# Reshaping an antibody interface against a BrnT family toxin

The starting design was an antibody Fv seated across strands, a helix and nearby loops of a BrnT family toxin from Pseudomonadota. Every structure and binding outcome here is a prediction, with no affinity measurement behind it.

Target: MNTWDEHKRVLNIQNHQIDFADCETVFDLPMISKEDTRHAYGECRMQSLCLWRGQVVFVVWVERPTGAHLISVRKAEKHEQRYYYANVTY

Starting design: VH: EVQLVQSGAEVKKPGASVKVSCKASGYTFTDNAIHWVRQAPGQGLEWIGGIIPKNGAFYYRRKFQGRVTMTADTSTSTVYMELSSLRSEDTAVYYCARGNRLYGSSGFVLDYWGQGTLVTVSS VL: DVQVTQSPSSLSASVGDRVTITCRSSQSLYYAGLRTTISWYLHKPGKAPQLLIYDVSNRYSGVPDRFSGSGSGTDFTLTISSLQPEDFATYYCLQQLGTLLTFGQGTKVEIK

Computed backbone of the complex, before any changes:
Amino acid sequence: MNTWDEHKRVLNIQNHQIDFADCETVFDLPMISKEDTRHAYGECRMQSLCLWRGQVVFVVWVERPTGAHLISVRKAEKHEQRYYYANVTY
Amino acid sequence: EVQLVQSGAEVKKPGASVKVSCKASGYTFTDNAIHWVRQAPGQGLEWIGGIIPKNGAFYYRRKFQGRVTMTADTSTSTVYMELSSLRSEDTAVYYCARGNRLYGSSGFVLDYWGQGTLVTVSS
Amino acid sequence: DVQVTQSPSSLSASVGDRVTITCRSSQSLYYAGLRTTISWYLHKPGKAPQLLIYDVSNRYSGVPDRFSGSGSGTDFTLTISSLQPEDFATYYCLQQLGTLLTFGQGTKVEIK
Repeated sequence: MNTWDEHKRVLNIQNHQIDFADCETVFDLPMISKEDTRHAYGECRMQSLCLWRGQVVFVVWVERPTGAHLISVRKAEKHEQRYYYANVTY
Repeated sequence: EVQLVQSGAEVKKPGASVKVSCKASGYTFTDNAIHWVRQAPGQGLEWIGGIIPKNGAFYYRRKFQGRVTMTADTSTSTVYMELSSLRSEDTAVYYCARGNRLYGSSGFVLDYWGQGTLVTVSS
Repeated sequence: DVQVTQSPSSLSASVGDRVTITCRSSQSLYYAGLRTTISWYLHKPGKAPQLLIYDVSNRYSGVPDRFSGSGSGTDFTLTISSLQPEDFATYYCLQQLGTLLTFGQGTKVEIK
């Protein structure tokens, strides 16, 4: 089950027009991930390209015992979409 | 000529971690992903995830997300899979396998496999 | 989640028999620029799995021509036209959608 900071949810709607509450299935289809190890507080941020609602989205999130904690979700840029499709069949 | 050689069997207690290595030879290490598949006693094959050594990108089955970490060392042509918070259900033979996109295919296959590594988790 | 169901879970057969194993996927072949494909693997105790069929119907190099694959949509079949002694093993279909891989439960082929 996904969790989030409500403040971050409001900002994500404002900045990216995506509500975290609508993203329950964002991790269900093929995804490509990298870890951002620069996070200061013991939890590493994950950066994932995911296929959601027929489009590629870029997701920043943290894995927690309760599930994925969403930090941001936005549409992928064209170069990120090309990277996604080049790597999901690799 | 292609070979994947894995580290030896491990015996672990519940709550511990295990790190299995997979050394590749006979091809350009950065050209292909490495996948991990396990088989628990009396069970079928279960895909765990994969890693792309060229860029360090990875993909884990959701069941293992948060407990598995895959890394690649291009200087030794070796992939590692670490599974943490071990339980008895994690007792299995763990295989690494090369992902390869065969000519004319629309996806990839697991064409070469390591010999398997038995991990036993017991109290 | 994608579900992959094999049938039967086990079967008994004699050398020379025709064997048919089916694999049913919960997801269609094409989605958002990604194509689902099916491959088949053979697994014997104490050995690593071996690739038999890829991309639904293509025989992997060195695989005998008694092995064939077919199917479309959500239903796929592995056929062994004349079972040989070395063919007694467990067979797995593998559904691939991009980097998401799902094995069927396996079909154990035993000597009658």

Residues are numbered sequentially along each chain, without an antibody numbering scheme. In CDR-H2, heavy-chain F58 paired its backbone with target S33 and rested against target K34 and M46, while heavy-chain N55 hydrogen-bonded to Y83 and N87 of the target helix. Light-chain CDR-L1 and CDR-L3 covered a hydrophobic patch around target L29, P30 and L51. The target's tail, ending in T89 and Y90, lay among the heavy-chain loops.

Each step was compared with the template, the best design up to that point. Substitutions were carried forward only when they yielded a new template.

## Step 1: CDR-L3

Light-chain L97F increased predicted affinity and entered the template. Phenylalanine leaned on target P30 as leucine had, while light-chain L34 gained contact with target V88 and light-chain L100 with target L29. Aromatic rings stack well on proline, which may have helped settle the surrounding loops.

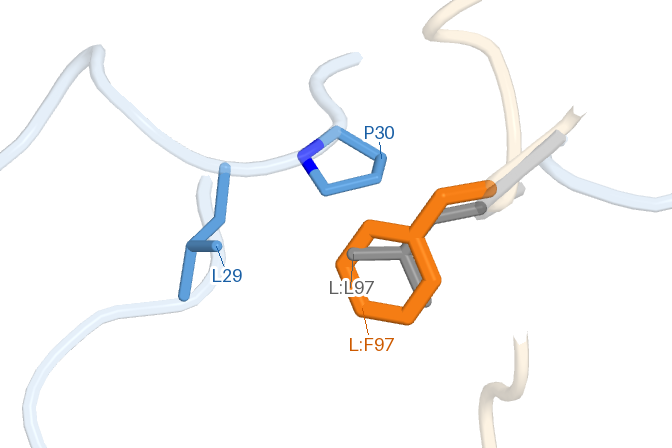
Light-chain L97F is shown with target L29 and P30, the old side chain in gray, the new one in orange and target residues in blue. Here and below, any dashes link polar atoms that lie close in one sampled model; the text follows the consensus of the predictions, so the two can differ.

## Step 2: CDR-L3

Light-chain G98A and L100D together ranked far lower. The antibody adopted a different pose, in which the new alanine met target I32. Leucine had covered target L29 and P30, whereas aspartate only grazed target N87. A charge probably suited that hydrophobic patch poorly, although losing glycine's flexibility could also have disturbed the loop.

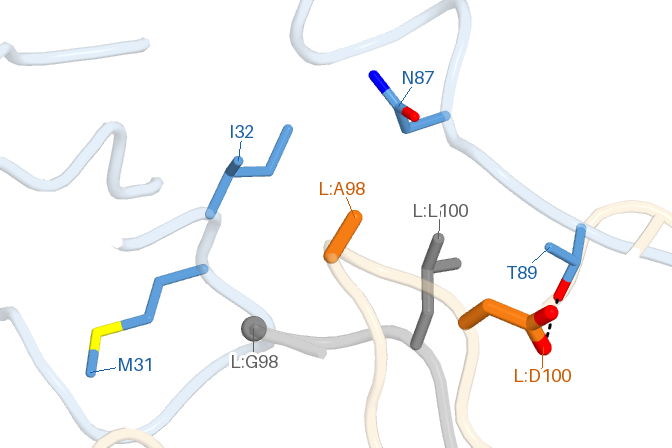
Light-chain L100D and G98A appear with target M31, I32, N87 and T89, with the old binder laid onto the new pose.

## Step 3: CDR-H1, CDR-H2 and CDR-L1

Heavy-chain A33P and N55D, with light-chain R35K, outperformed the template in silico, and all three were kept. Aspartate retained the hydrogen bond to target Y83, lost the one to N87 and lay against K34, whose positive charge plausibly suited it. Light-chain K35 engaged target T89 and Y90, bonding to T89 through its backbone, where arginine had made no lasting contact. The proline had no stable partner, and heavy-chain T30 and D31 released target Y90. No single substitution could be credited.

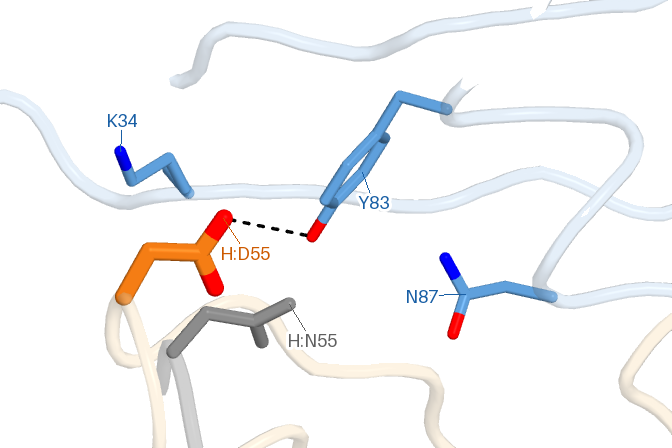
Heavy-chain N55D is shown with target K34, Y83 and N87.

## Step 4: CDR-H2, CDR-H3 and CDR-L1

Predicted affinity decreased sharply with heavy-chain F58L and R101K plus light-chain L34D. Heavy-chain L58 preserved the backbone pairing with target S33 but lost the ring's contacts with K34 and M46. Lysine did not reproduce arginine's hydrogen bonds to the backbone of target A86 and V88, and light-chain D34 left target P30, L51 and Y85. Any of these losses could have contributed.

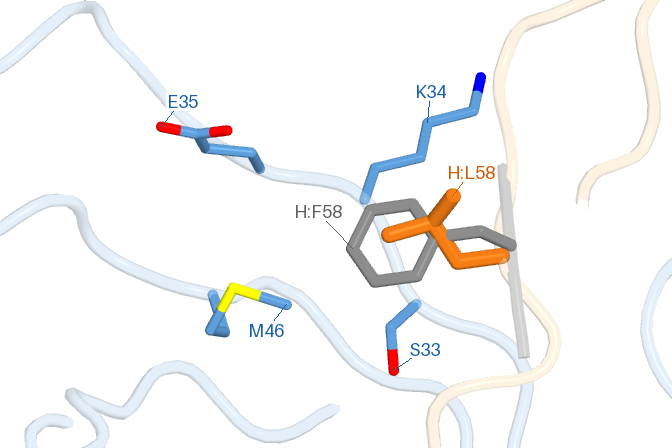
Heavy-chain F58L appears beside target S33, K34, E35 and M46.

## Step 5: CDR-H3 and CDR-L3

Heavy-chain G107L with light-chain F97I was computed to be favorable, giving a new template. Leucine supplied a side chain against target T89, which glycine had hardly reached. Isoleucine stayed on target P30 but gave up L29. The hold on the tail also changed: heavy-chain P33 now touched target Y90 and heavy-chain H35 hydrogen-bonded to it, while heavy-chain S106 lost its backbone bond there. This new seating of the tyrosine may explain the pair's gain.

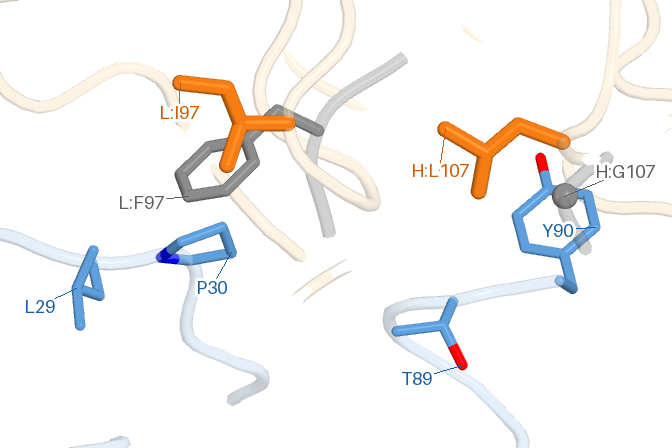
Light-chain F97I and heavy-chain G107L are drawn with target L29, P30, T89 and Y90.

## Step 6: CDR-H3, CDR-L1 and CDR-L3

Heavy-chain G99I, combined with light-chain A32G and I97F, ranked lower. The restored phenylalanine reached target L29, P30 and Y90, and light-chain G32 traded contacts with target L29 and L51 for a backbone hydrogen bond to Y85. Heavy-chain I99 found no steady partner, while heavy-chain P33 and H35 lost target Y90. Added bulk near the tail may have displaced it.

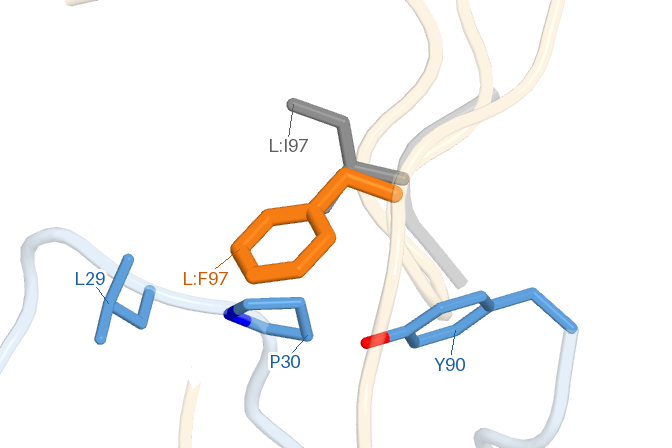
Light-chain I97F is shown with target L29, P30 and Y90.

## Step 7: CDR-H1

Heavy-chain P33I alone was computed to be strongly unfavorable. Isoleucine still touched target Y90, but heavy-chain H35 lost its hydrogen bond to that residue and light-chain L34 lost target Y85. Hydrophobic contact was apparently not enough, and proline's compact, rigid ring may have positioned the tyrosine for bonding.

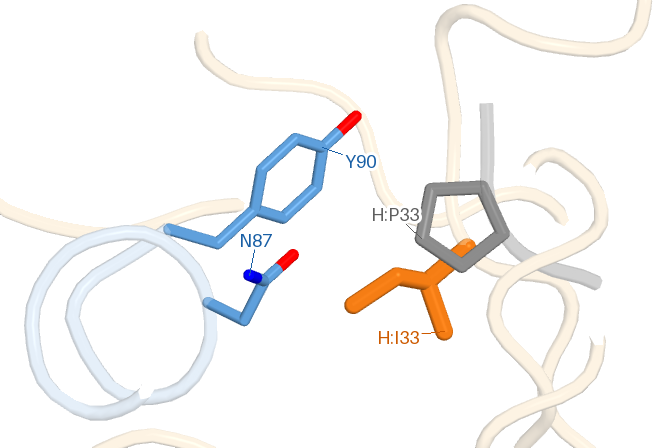
Heavy-chain P33I appears with target N87 and Y90.

## Step 8: CDR-H2

Heavy-chain D55R and Y59F greatly underperformed in silico. In the template, aspartate formed a salt bridge with target K34 and a hydrogen bond with Y83. Arginine made neither and merely rested on Y83, while phenylalanine slipped off target I32. Placing a positive charge near the target's lysine was a likely cost.

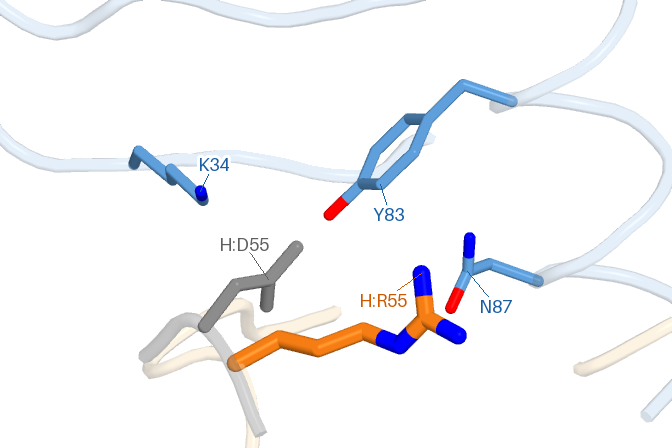
Heavy-chain D55R is drawn with target K34, Y83 and N87.

## Step 9: CDR-H2

Heavy-chain Y59F by itself left predicted affinity about unchanged and was not adopted. Either ring lay against target I32, so the hydroxyl seemed dispensable. This pointed to heavy-chain D55R as the main liability in step 8.

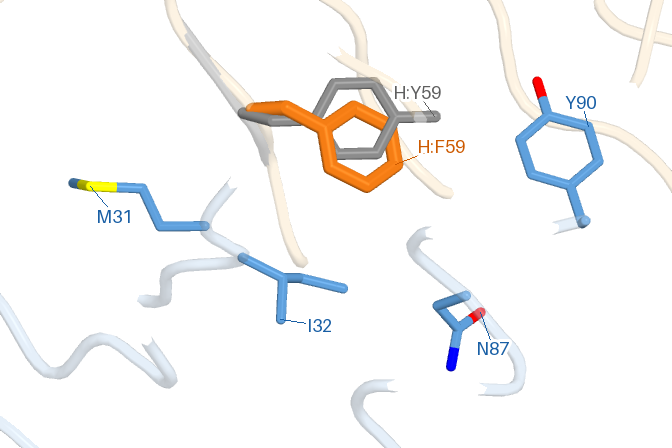
Heavy-chain Y59F is shown with target M31, I32, N87 and Y90.

## Step 10: CDR-H2 and CDR-H3

With heavy-chain F58T and N100Y, the design ranked far lower. Threonine kept the backbone pairing with target S33 and added a hydrogen bond there, but no longer covered K34 and M46. The new tyrosine made no lasting contact, and heavy-chain H35 and F108 lost their bonds to target Y90. The added polar contact evidently could not offset these losses.

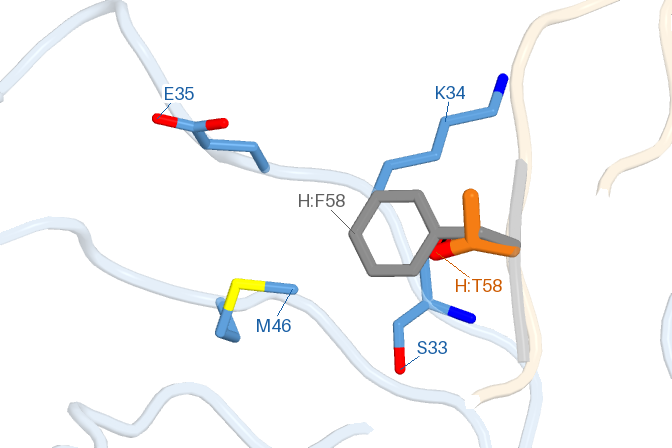
Heavy-chain F58T appears with target S33, K34, E35 and M46.

## Step 11: CDR-H2

Heavy-chain D55E and F58L caused a large decrease in predicted affinity. Glutamate kept the charge and the hydrogen bond to target Y83, yet missed the salt bridge to K34. Leucine again retained only the backbone pairing with target S33. Both original residues had touched target K34, suggesting that length and shape mattered around it as well as chemical class.

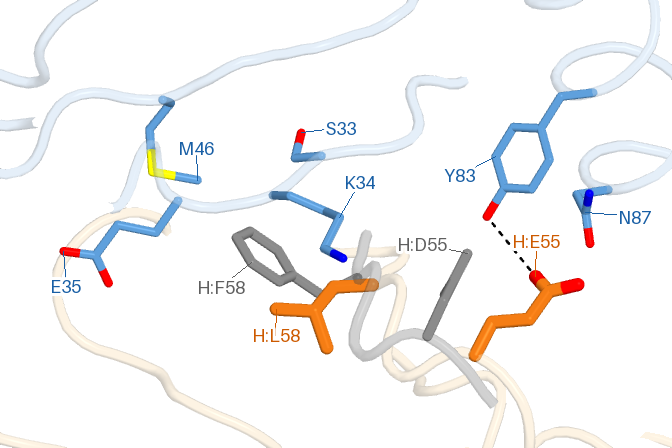
Heavy-chain F58L and D55E are shown with target S33, K34, E35, M46, Y83 and N87.

## Step 12: CDR-H1, CDR-H2 and CDR-H3

Heavy-chain P33A, D55N and L107G, all returns to starting residues, were computed to be highly unfavorable. Alanine scarcely reached target Y90, glycine left T89, and neutral asparagine bonded to Y83 without the salt bridge to K34. The result supported the earlier substitutions as a group, without separating their contributions.

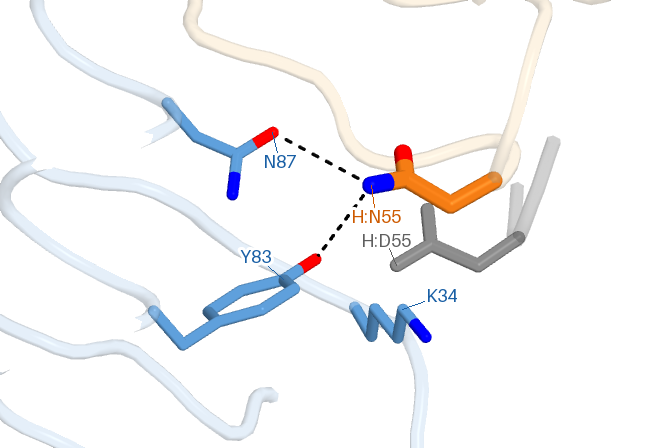
Heavy-chain D55N is drawn beside target K34, Y83 and N87.

## Step 13: CDR-L1

Light-chain L34Y ranked far below the template. Tyrosine kept target P30 and L51, exchanged Y85 for Y84 and T89, and hydrogen-bonded to Y84. However, target Y90 lost its contact with heavy-chain P33 and its bonds to heavy-chain H35 and F108. The larger ring probably gained local contacts at the price of unseating the tail.

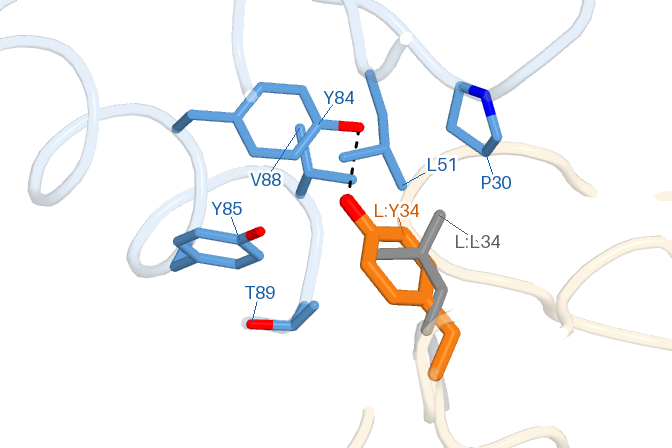
Light-chain L34Y appears among target P30, L51, Y84, Y85, V88 and T89.

## Step 14: CDR-H3

Heavy-chain S106T ranked about level with the template, which kept its serine. Both side chains only brushed target T89, so the extra methyl group seemingly had little to engage or obstruct.

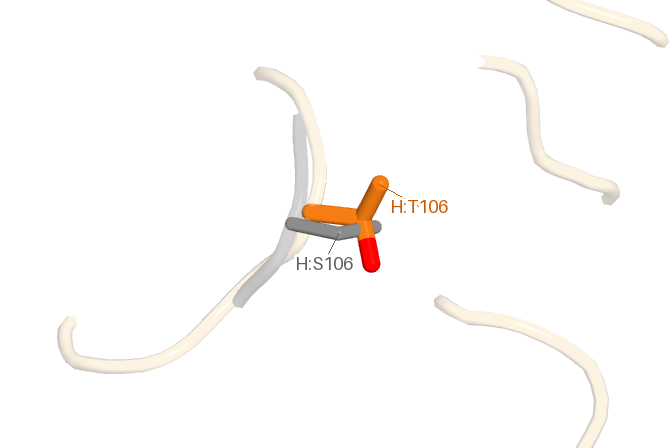
Heavy-chain S106T is shown with no target residue close enough to be drawn.

## Step 15: CDR-H1 and CDR-H3

Pairing heavy-chain P33I with S106H underperformed by a wide margin in silico. Isoleucine left target Y90 and only skimmed N87, while histidine stayed at the fringe of the tail. Heavy-chain H35 and F108 lost their bonds to target Y90. Given step 7, replacing the proline could have sufficed, leaving histidine's effect unresolved.

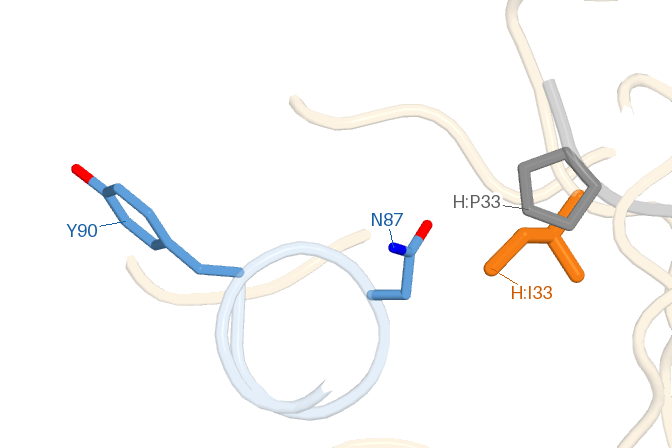
Heavy-chain P33I is drawn with target N87 and Y90.

## Step 16: CDR-H3 and CDR-L1

Predicted affinity decreased with heavy-chain S106G and light-chain L34M. Glycine, like serine, hardly met target T89. Methionine held target P30 but swapped L51 and Y85 for Y84, and the heavy-chain hold on target Y90 loosened. Branched leucine may have fitted the patch better, though added flexibility in CDR-H3 could also have mattered.

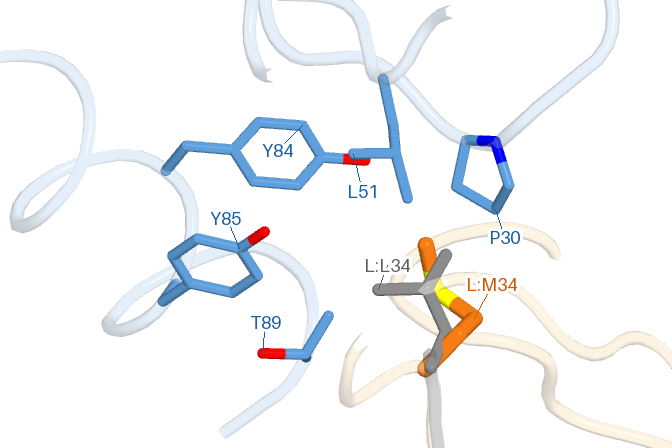
Light-chain L34M is shown with target P30, L51, Y84, Y85 and T89.

## Step 17: CDR-H1 and CDR-L3

Heavy-chain P33G with light-chain L100T was computed to be very unfavorable. The smaller residues largely withdrew from target Y90 and P30, respectively. Target Y90 now bonded to the backbone of heavy-chain T30, D31 and N32 instead of heavy-chain H35 and F108. This resembled the starting arrangement and apparently did not repay the lost nonpolar contact.

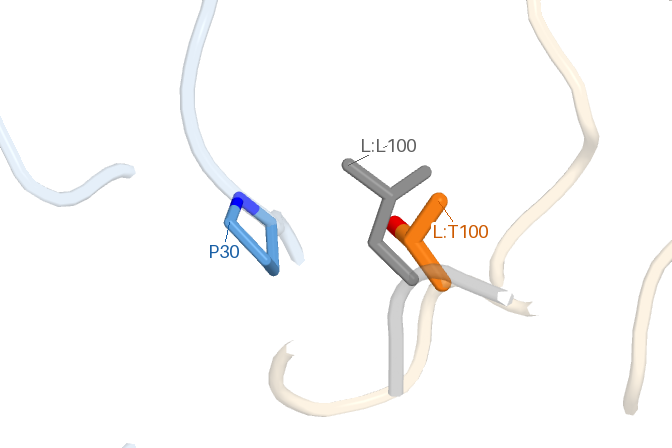
Light-chain L100T appears beside target P30.

## Step 18: CDR-H3

Heavy-chain R101Y ranked much lower. Arginine had only grazed target Y90 and tyrosine made no steady contact, so direct contacts did not explain the size of the drop. Target Y90 again lost interactions with heavy-chain P33, H35 and F108, hinting at an indirect effect on loop shape.

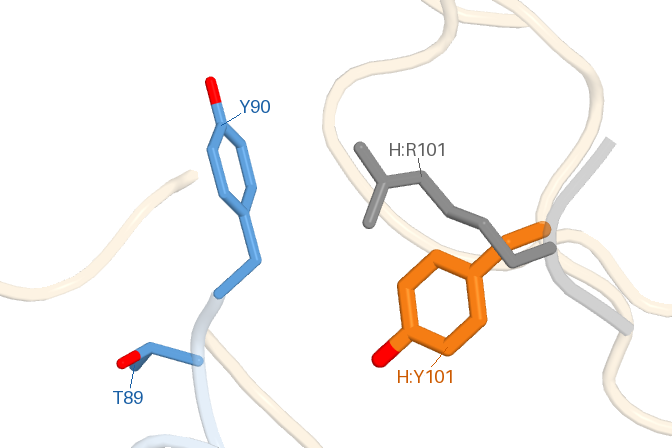
Heavy-chain R101Y is shown with target T89 and Y90.

## The final design

The best design overall was the template from step 5, carrying heavy-chain A33P, N55D and G107L with light-chain R35K and L97I. It ranked far higher than the start, and its interface was predicted with confidence.

Final design: VH: EVQLVQSGAEVKKPGASVKVSCKASGYTFTDNPIHWVRQAPGQGLEWIGGIIPKDGAFYYRRKFQGRVTMTADTSTSTVYMELSSLRSEDTAVYYCARGNRLYGSSLFVLDYWGQGTLVTVSS VL: DVQVTQSPSSLSASVGDRVTITCRSSQSLYYAGLKTTISWYLHKPGKAPQLLIYDVSNRYSGVPDRFSGSGSGTDFTLTISSLQPEDFATYYCLQQIGTLLTFGQGTKVEIK

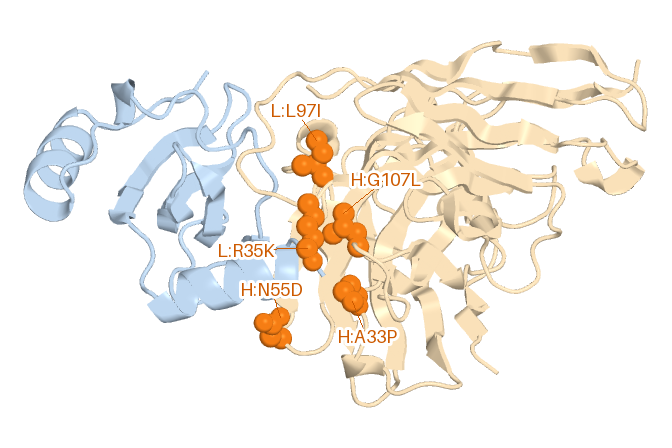
The whole final complex is shown with the target in pale blue, the binder in pale orange and side chains that differ from the start as orange spheres.

## What this target wants from a binder

The predictions favored a precise seat for the target's tail. Compact heavy-chain P33, hydrogen-bonding H35 and both the backbone and bulk of F108 held target Y90, with heavy-chain L107 against target T89 and light-chain T99 paired with target V88. Many lower-ranked designs disturbed this seat, even when they gained contacts elsewhere.

Around target K34, the predictions favored a short acid at heavy-chain position 55, linking target K34 and Y83, and an aromatic ring at heavy-chain position 58, covering target K34 and M46. Over the patch at target P30, they favored leucine at light-chain positions 34 and 100 and a hydrophobic residue at 97. Several of these preferences rested on combined substitutions and were therefore less certain.

The clearest changes to avoid were heavy-chain P33I and R101Y and light-chain L34Y, each strongly unfavorable alone in silico. A positive charge near target K34 and acidic or polar residues over the hydrophobic patch also accompanied large predicted losses. Heavy-chain Y59F and S106T were tolerated but offered no computed gain.